# Fitting a minibinder to a Triticinae kinase, swap by swap

The starting design is an 80-residue minibinder that lays its third and fourth helices against a mostly helical patch of a non-specific serine/threonine protein kinase from Triticinae. All structures and binding effects described here are computed, and none is measured.

Target: MDKMLRKLGWSAARRRQQGESSRGNNTHTVSPRPLTFHLLEEITNGFSENRKLGTGAYGTVYKGEHKDGEKIAVKMLHDILGLDNEQFEKEYFNLADLDHKNIVRLVGYCYETRRECVPYDGRMVFADITKRALCFEYMRNGGLDKCLSDETSGHDWCTRYSIIKGICEGLKYLHEELEYPMYHLDLKPANILLDEKLMPKIADFGLSRFFRGEQSQITKSAIGTQ

Starting binder: MNVKEIGIAGLKEMAKDPKYRAIVQMYVDDIENNGKEDITENETFFSVVYLAMDLYKEHGDAPLPKVIELLENFKMKLMQ

Predicted starting complex, target first:
């Protein structure tokens, strides 16, 4: 992860919530970094089918792997007619300032618009083509809905305990430790990802909303679908 | 007691708390009426995950100590 981001000339300040100067000064703190579409093509082997981790209503997630072996998850947002800039911005802003061990880390993004000559209705036309992606830390053990398939593992109980506790600590952070509470609005086992140490992290904030008091818009139709 | 019976007993104990009874009882009913003689340890664990998420949505993190106690009691009885 860090080698890939450094290779791109990345240098971002750490979160300003804490006194960053007391940590020494040999590491860059992280806002999500702009990444090129070319890099995302390279690390996903052209968004090949064998790199696909999953598909949802708003995007397809791929495993990105740099030649050094470093990995990220690349969520390419679907180019739906009418646009999807709103979905991209919503998930970006929901995640960009979150910092908790039980919340998936947004590490980069891609937002590139190019005017390209493309086929349309039997002709070649110039069109604006926008590529949008959100890039996350790679969660080696995938979703909770598919985890712990071994029914005979007695020592898994420490893992089960830690998973429940981690989910609740992540939810407490979102509800109680932010300036305004955030509600995930699509919380299910598939949206709990596990890292290489089986630490749970809440993912998929595309439907999440901050509450600032009387925000009844959260109850609008289509929330929590898909 | 098999896994299903252990799961139901633990959930029923938690359902004695009036604050959580309505939500917890849904999980008791779902397991009791699933038409199976037994369930797996993983099925029990995922029921607790769904329960924790439903309880959080309604009550925030206040039920967390009881959810953890429930899981520890399951561990203790299932590992004997």
């Amino acid at each position: 992860m860090d080698k890939m981001l450094r290779k791109l000339g990345w240098s971002a300040a750490r979160r300003r919530q804490q006194g960053e100067s007391s940590r020494g000064n040999n590491t860059h703190t992280v806002s999500p970094r702009p990444l090129t579409f070319h890099l995302l093509e390279e690390i996903t082997n052209g968004f090949s089918e064998n790199r696909k981790l999953g598909t949802g209503a708003y995007g397809t997630v791929y495993k990105g792997e740099h030649k050094d072996g470093e990995k990220i998850a690349v969520k390419m947002l679907h180019d739906i007619l009418g646009l999807d800039n709103e979905q991209f911005e919503k998930e970006y802003f929901n995640l960009a300032d979150l910092d908790h061990k039980n919340i998936v880390r947004l590490v980069g993004y891609c937002y590139e618009t190019r005017r390209e000559c493309v086929p349309y209705d039997g002709r070649m036309v110039f069109a604006d083509i926008t590529k949008r992606a959100l890039c996350f830390e790679y969660m080696r053990n995938g979703g909770l809905d598919k985890c712990l398939s071994d029914e005979t593992s007695g020592h898994d109980w420490c893992t089960r305990y830690s998973i429940i506790k981690g989910i609740c600590e992540g939810l407490k952070y979102l509800h109680e430790e932010l300036e305004y509470p955030m509600y995930h609005l699509d919380l299910k086992p598939a949206n709990i990802l596990l890292d290489e140490k089986l630490m749970p992290k809440i993912a998929d904030f595309g439907l999440s909303r901050f509450f600032r008091g009387e925000q009844s818009q959260i109850t609008k139709s289509a929330i929590g679908t898909q | 007691m098999n896994v299903k019976e252990i799961g139901i007993a633990g959930l029923k104990e938690m359902a004695k708390d009036p604050k959580y009874r309505a939500i917890v009882q849904m999980y008791v009913d779902d397991i009791e009426n699933n038409g199976k003689e037994d369930i797996t340890e993983n099925e029990t664990f995922f029921s607790v995950v769904y329960l924790a998420m439903d309880l959080y949505k309604e009550h925030g993190d206040a039920p967390l100590p009881k959810v953890i106690e429930l899981l520890e009691n399951f561990k203790m009885k299932l590992m004997q």

On binder helix 3, F45, V48 and V49 cover a hydrophobic surface formed by target L144, L148, I163 and I164, while binder E41 and N42 make polar contacts with target R160. Helix 4 runs from binder D61, near target E176, past target C168 and Y161 to W157. Every swap is made in the binder, starting from the best design so far, called the current lead.

## Round 1: D61→Y + L64→Y

Problem: What happens when two tyrosines enter the early part of helix 4?

Solution: The variant ranks lower and is set aside. In the lead, D61 lies near target E176 and L64 rests on target C168; the variant cannot be placed reliably. Two large rings may crowd this region, though their effects cannot be separated.

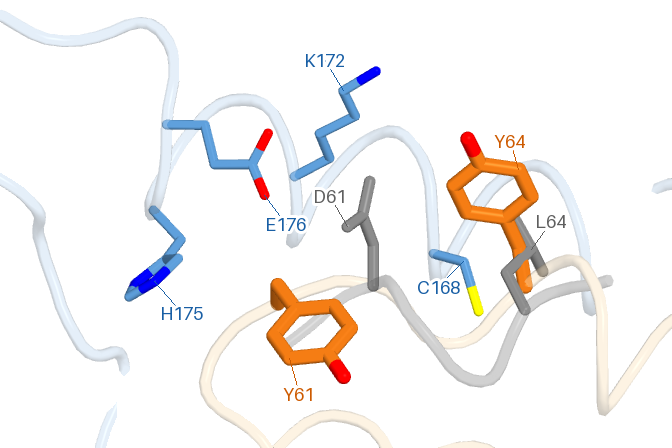
L64→Y + D61→Y overlaid on the lead's pose near target C168, K172, H175 and E176, with old side chains gray, new ones orange and target residues blue. These views use one predicted model apiece and draw its polar contacts as dashes; the description keeps to bonds found in a majority of the models.

## Round 2: T40→K + M79→W

Problem: How does a loop lysine fare alongside a tryptophan at the end of helix 4?

Solution: The pair is a predicted loss, so the lead stays. Neither original residue touches the target consistently, and the variant's position is uncertain, so contacts do not explain this result.

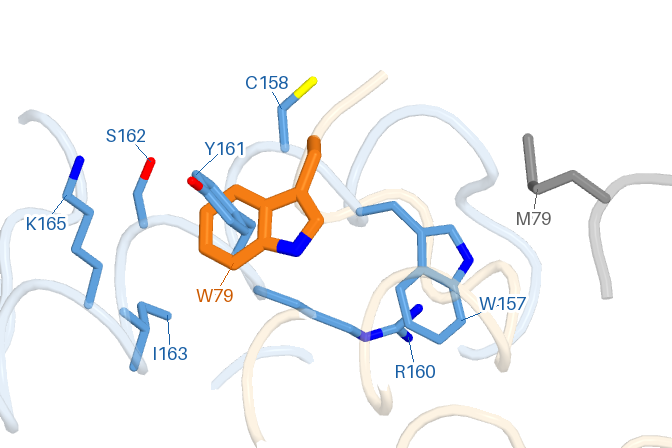
M79→W superposed on the lead's pose, near target W157, C158 and Y161.

## Round 3: E41→K

Problem: What does reversing a charge on helix 3 do?

Solution: Computed binding goes down, and E41 stays. The glutamate forms a salt bridge with target R160, whereas the lysine variant finds no convincing fit. The swap probably turns attraction into repulsion.

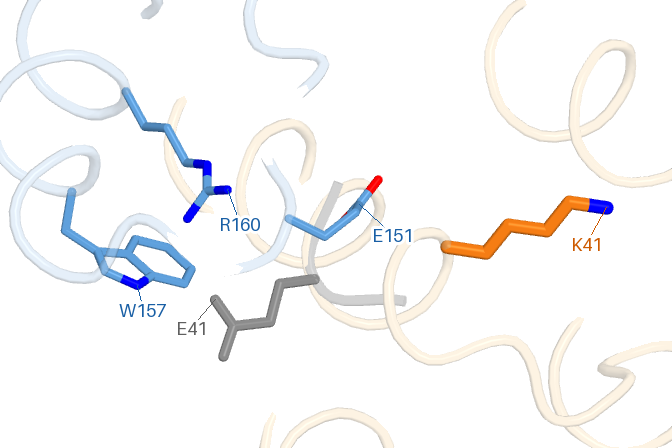
E41→K overlaid on the lead's pose, with target E151, W157 and R160.

## Round 4: F45→I + Y56→S

Problem: What if two aromatic residues on helix 3 become isoleucine and serine?

Solution: This is expected to hurt and is not kept. Binder F45 nestles among target L148, R160, I163 and I164, and binder Y56 leans on target L171 and H175. Without the rings, no dependable arrangement emerges, perhaps because smaller side chains cover less surface.

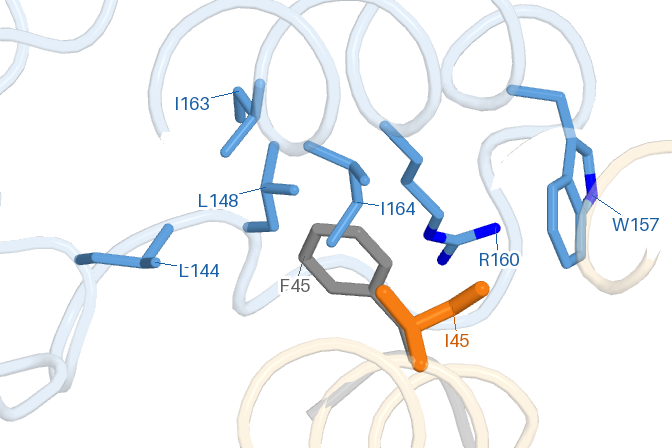
F45→I placed on the lead's pose, among target L148, R160, I163 and I164.

## Round 5: F45→I + Y56→L

Problem: Does the answer change with leucine at position 56?

Solution: This version also ranks below the lead, which stands. Its placement is again uncertain. Keeping position 56 hydrophobic is not enough alongside I45, but either missing ring could be responsible.

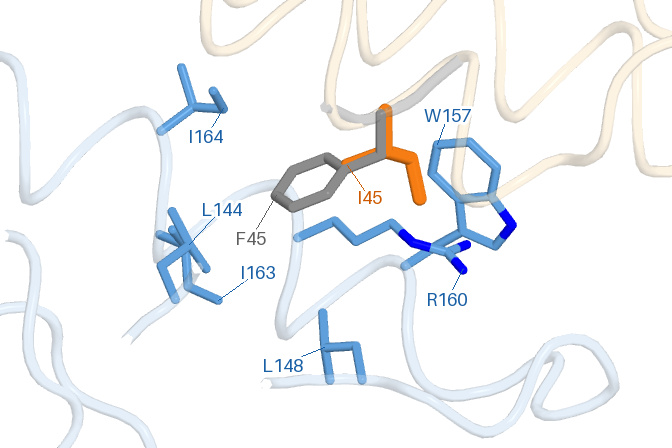
F45→I overlaid on the lead's pose, with target L144, L148, W157 and I164.

## Round 6: T40→Y + N42→D

Problem: What follows from a loop tyrosine and an aspartate early in helix 3?

Solution: The modelled interface deteriorates, and both swaps are dropped. T40 has no steady partner, but N42 hydrogen-bonds to target R160 and the backbone of target L148. Aspartate lacks asparagine's hydrogen-bond donor, which may explain why the variant has no well-defined pose; the tyrosine could also contribute.

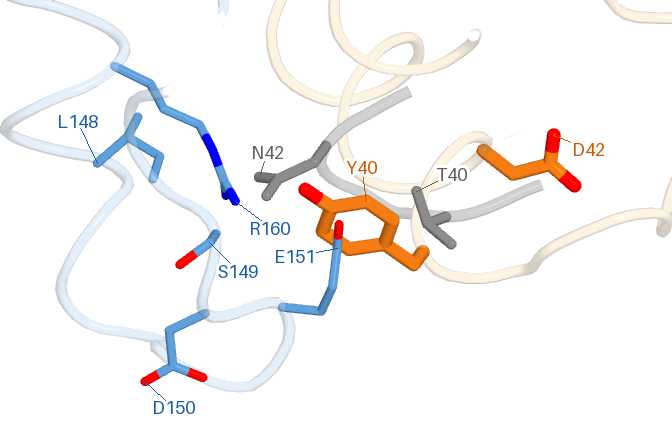
N42→D + T40→Y superposed on the lead's pose, beside target L148, E151 and R160.

## Round 7: V49→R

Problem: How does arginine do in the middle of helix 3?

Solution: It brings a predicted loss, so valine remains. V49 touches target L144 and I164, while the arginine variant cannot be positioned with confidence. A long, charged side chain is probably costly to bury there.

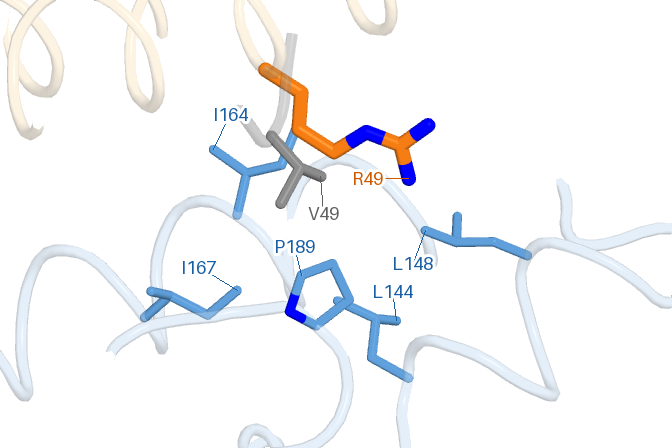
V49→R among target L144, L148, I164, I167 and P189.

## Round 8: D61→S

Problem: What does exchanging aspartate for serine on helix 4 do?

Solution: Computed binding goes up sharply, making this the current lead. D61 holds a negative charge near target E176; S61 instead hydrogen-bonds to it and touches target H175. Replacing repulsion with a small hydrogen-bond donor is the likely reason. The binder also shifts: its Y56 bonds to the backbone of target M182, and its I68 and M79 reach target C168 and C158, respectively.

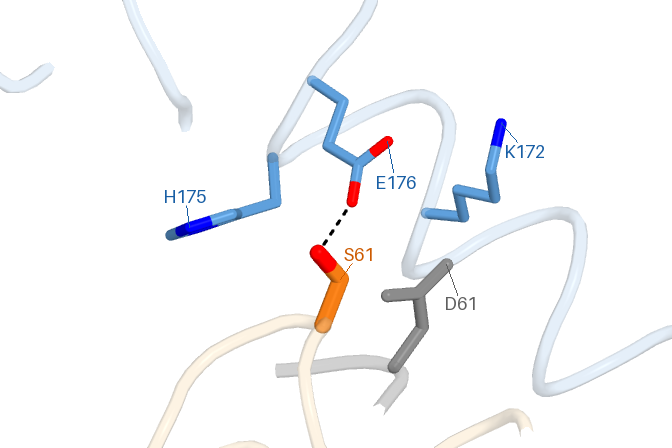
D61→S beside target K172, H175 and E176.

## Round 9: L64→G + E72→A

Problem: What is the effect of trimming two side chains on helix 4?

Solution: The variant ranks far lower and is discarded. In the lead, L64 covers target C168, and E72 lies against target Y161 and hydrogen-bonds to it. The trimmed binder has no reliable placement. Removing those contacts may matter, as may glycine's tendency to loosen helices.

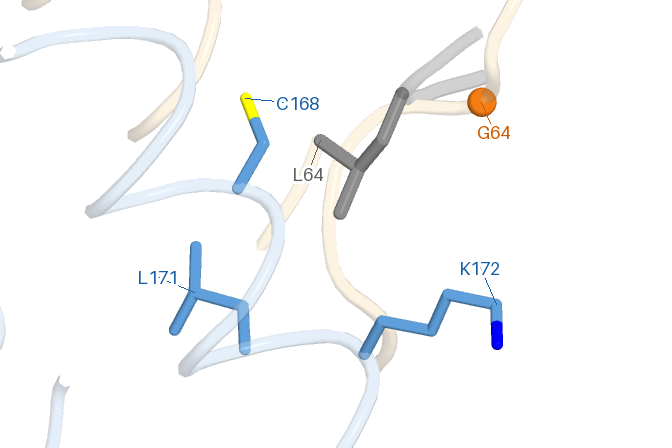
L64→G overlaid on the lead's pose, near target C168, L171 and K172.

## Round 10: S61→H + E72→S

Problem: How does helix 4 respond to histidine at 61 and serine at 72?

Solution: The predicted loss is large, and the lead is unchanged. The swaps replace the side chains that hydrogen-bond to target E176 and Y161, leaving the pose unresolved. Histidine may be too bulky for serine's place, but this pair cannot establish that.

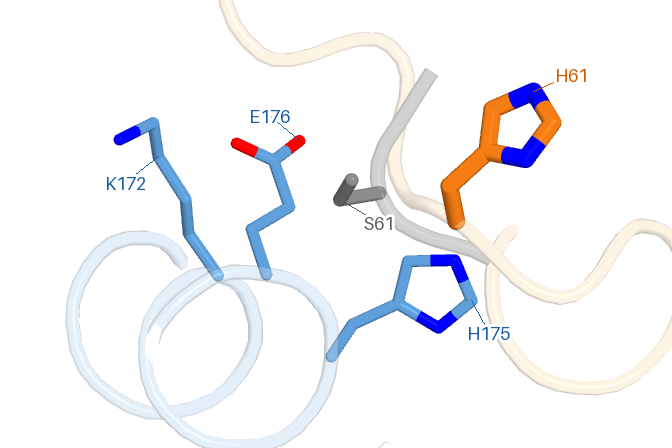
S61→H placed on the lead's pose, with target K172, H175 and E176.

## Round 11: F45→A + L64→F

Problem: What if helix 3 gives up a phenylalanine and helix 4 receives one?

Solution: The modelled interface deteriorates greatly, so neither swap is kept. A45 touches target W157 and R160 but lacks F45's reach to target L144, I163 and I164. F64 keeps target C168 and adds L171, while binder M79 leaves target C158. The added packing apparently cannot offset what is lost.

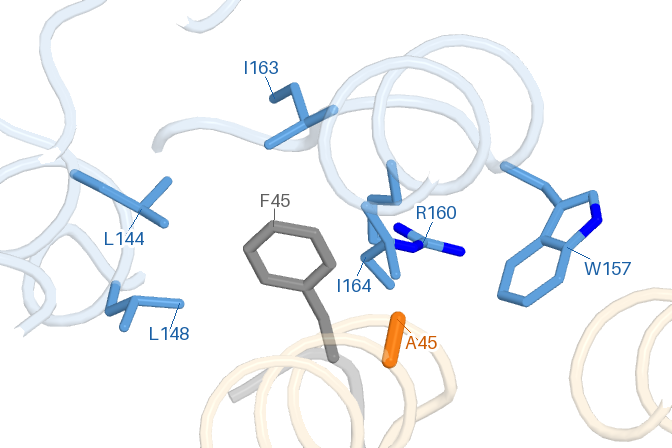
F45→A among target L144, W157, R160, I163 and I164.

## Round 12: S61→N

Problem: How does another neutral, polar residue compare with serine?

Solution: Computed binding drops steeply, and S61 stays. N61 touches target K172, giving up serine's contact with target H175 and its hydrogen bond to target E176. Other contacts come and go: binder M53 gains target I167, while binder V48 loses target I164. Neutrality alone seems insufficient, so serine's size and geometry probably matter.

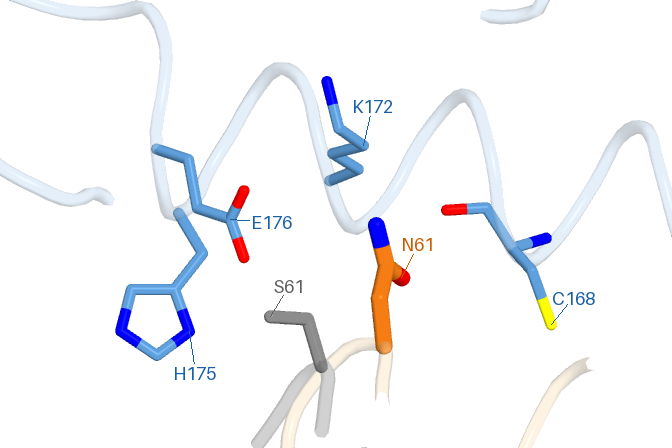
S61→N beside target C168, K172, H175 and E176.

## Round 13: T44→L + F74→Y

Problem: What comes of a leucine on helix 3 and an extra hydroxyl on helix 4?

Solution: The pair gives a predicted gain and joins the current lead. Both positions touch target W157 before and after, and leucine may suit that ring better than polar threonine does. Elsewhere, binder N42 gains a hydrogen bond to target R160, and binder F46 and K75 reach target D145 and C158, respectively. Neither swap can be credited alone.

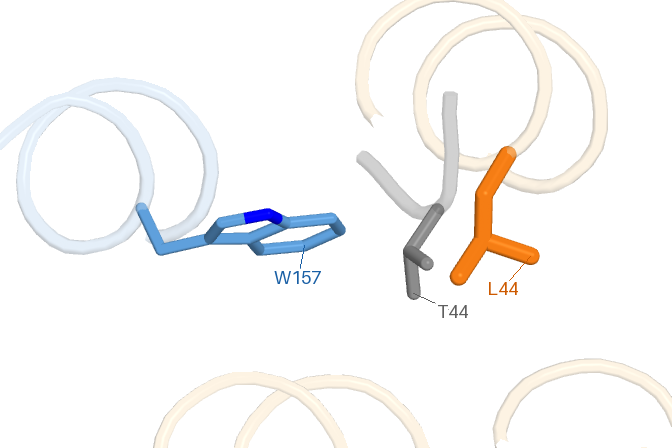
T44→L next to target W157.

## Round 14: F45→L + K75→R

Problem: How do two conservative swaps, one on each contacting helix, fare?

Solution: They are expected to hurt badly, and the lead holds. L45 touches target W157, R160 and I164 but loses target L144, L148 and I163. R75 meets target W157 in place of C158 and Y161, while binder E41 and L44 lose contacts with that tryptophan. Leucine may underfill the hydrophobic site, although arginine could share the blame.

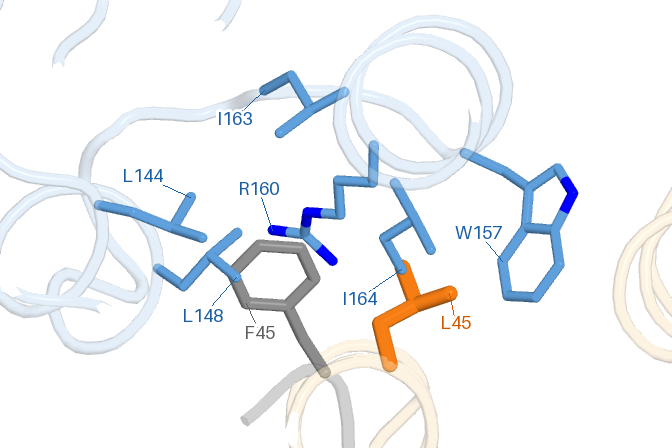
F45→L among target L144, L148, W157, R160, I163 and I164.

## Round 15: F46→K + L71→A

Problem: What happens when hydrophobic residues on helices 3 and 4 become lysine and alanine?

Solution: The variant ranks higher and becomes the current lead. Position 46 moves from target L144, D145 and P189 to target L148. A71 keeps target Y161 and I164 but releases W157, which binder F45 now touches. The smaller residue may let its neighbours settle differently. However, hydrogen bonds to target W157 and Y161 disappear and binder E43 approaches the like-charged target E151, so contacts only partly explain the result.

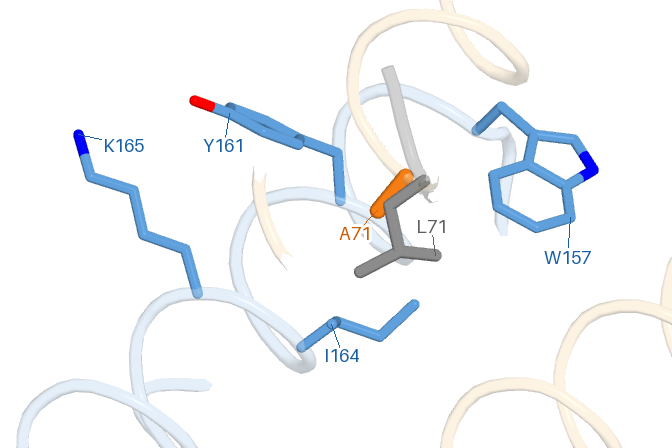
L71→A near target W157, Y161, I164 and K165.

## What this target wants from a binder

The best design comes from round 15. It carries T44→L + F46→K + D61→S + L71→A + F74→Y, and its predicted binding is far better than the start's.

Final binder: MNVKEIGIAGLKEMAKDPKYRAIVQMYVDDIENNGKEDITENELFKSVVYLAMDLYKEHGSAPLPKVIELAENYKMKLMQ

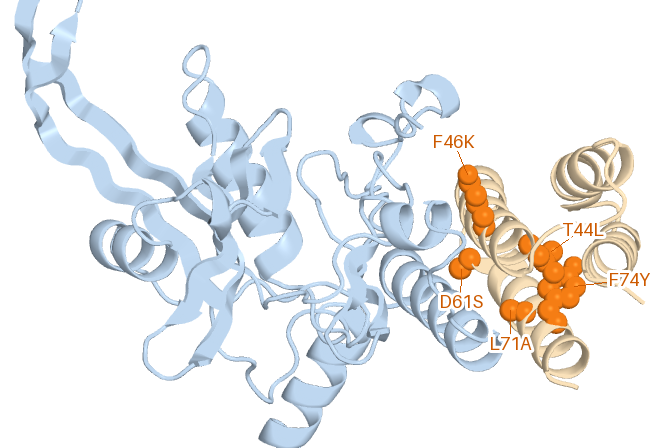
The final complex, with the target pale blue, the binder pale orange and side chains that differ from the start as orange spheres.

The predictions favor a hydrophobic centre: phenylalanine at binder position 45 and valine at 49, against the patch around target L144 and L148. Binder M53, Y56 and L64 extend the packing toward target L187, L171 and C168. Every variant replacing F45, Y56 or L64 ranks lower, though always with a second swap present. Binder L44 and Y74, flanking target W157, are favored as a pair, as are binder K46 and A71.

At the edges, the predictions favor specific polar partners: an acid at binder 41 for target R160, an amide at 42 for the backbone of target L148, and, most clearly, a small serine at 61 for target E176. They argue against lysine at 41, arginine at 49, and either aspartate or asparagine at 61.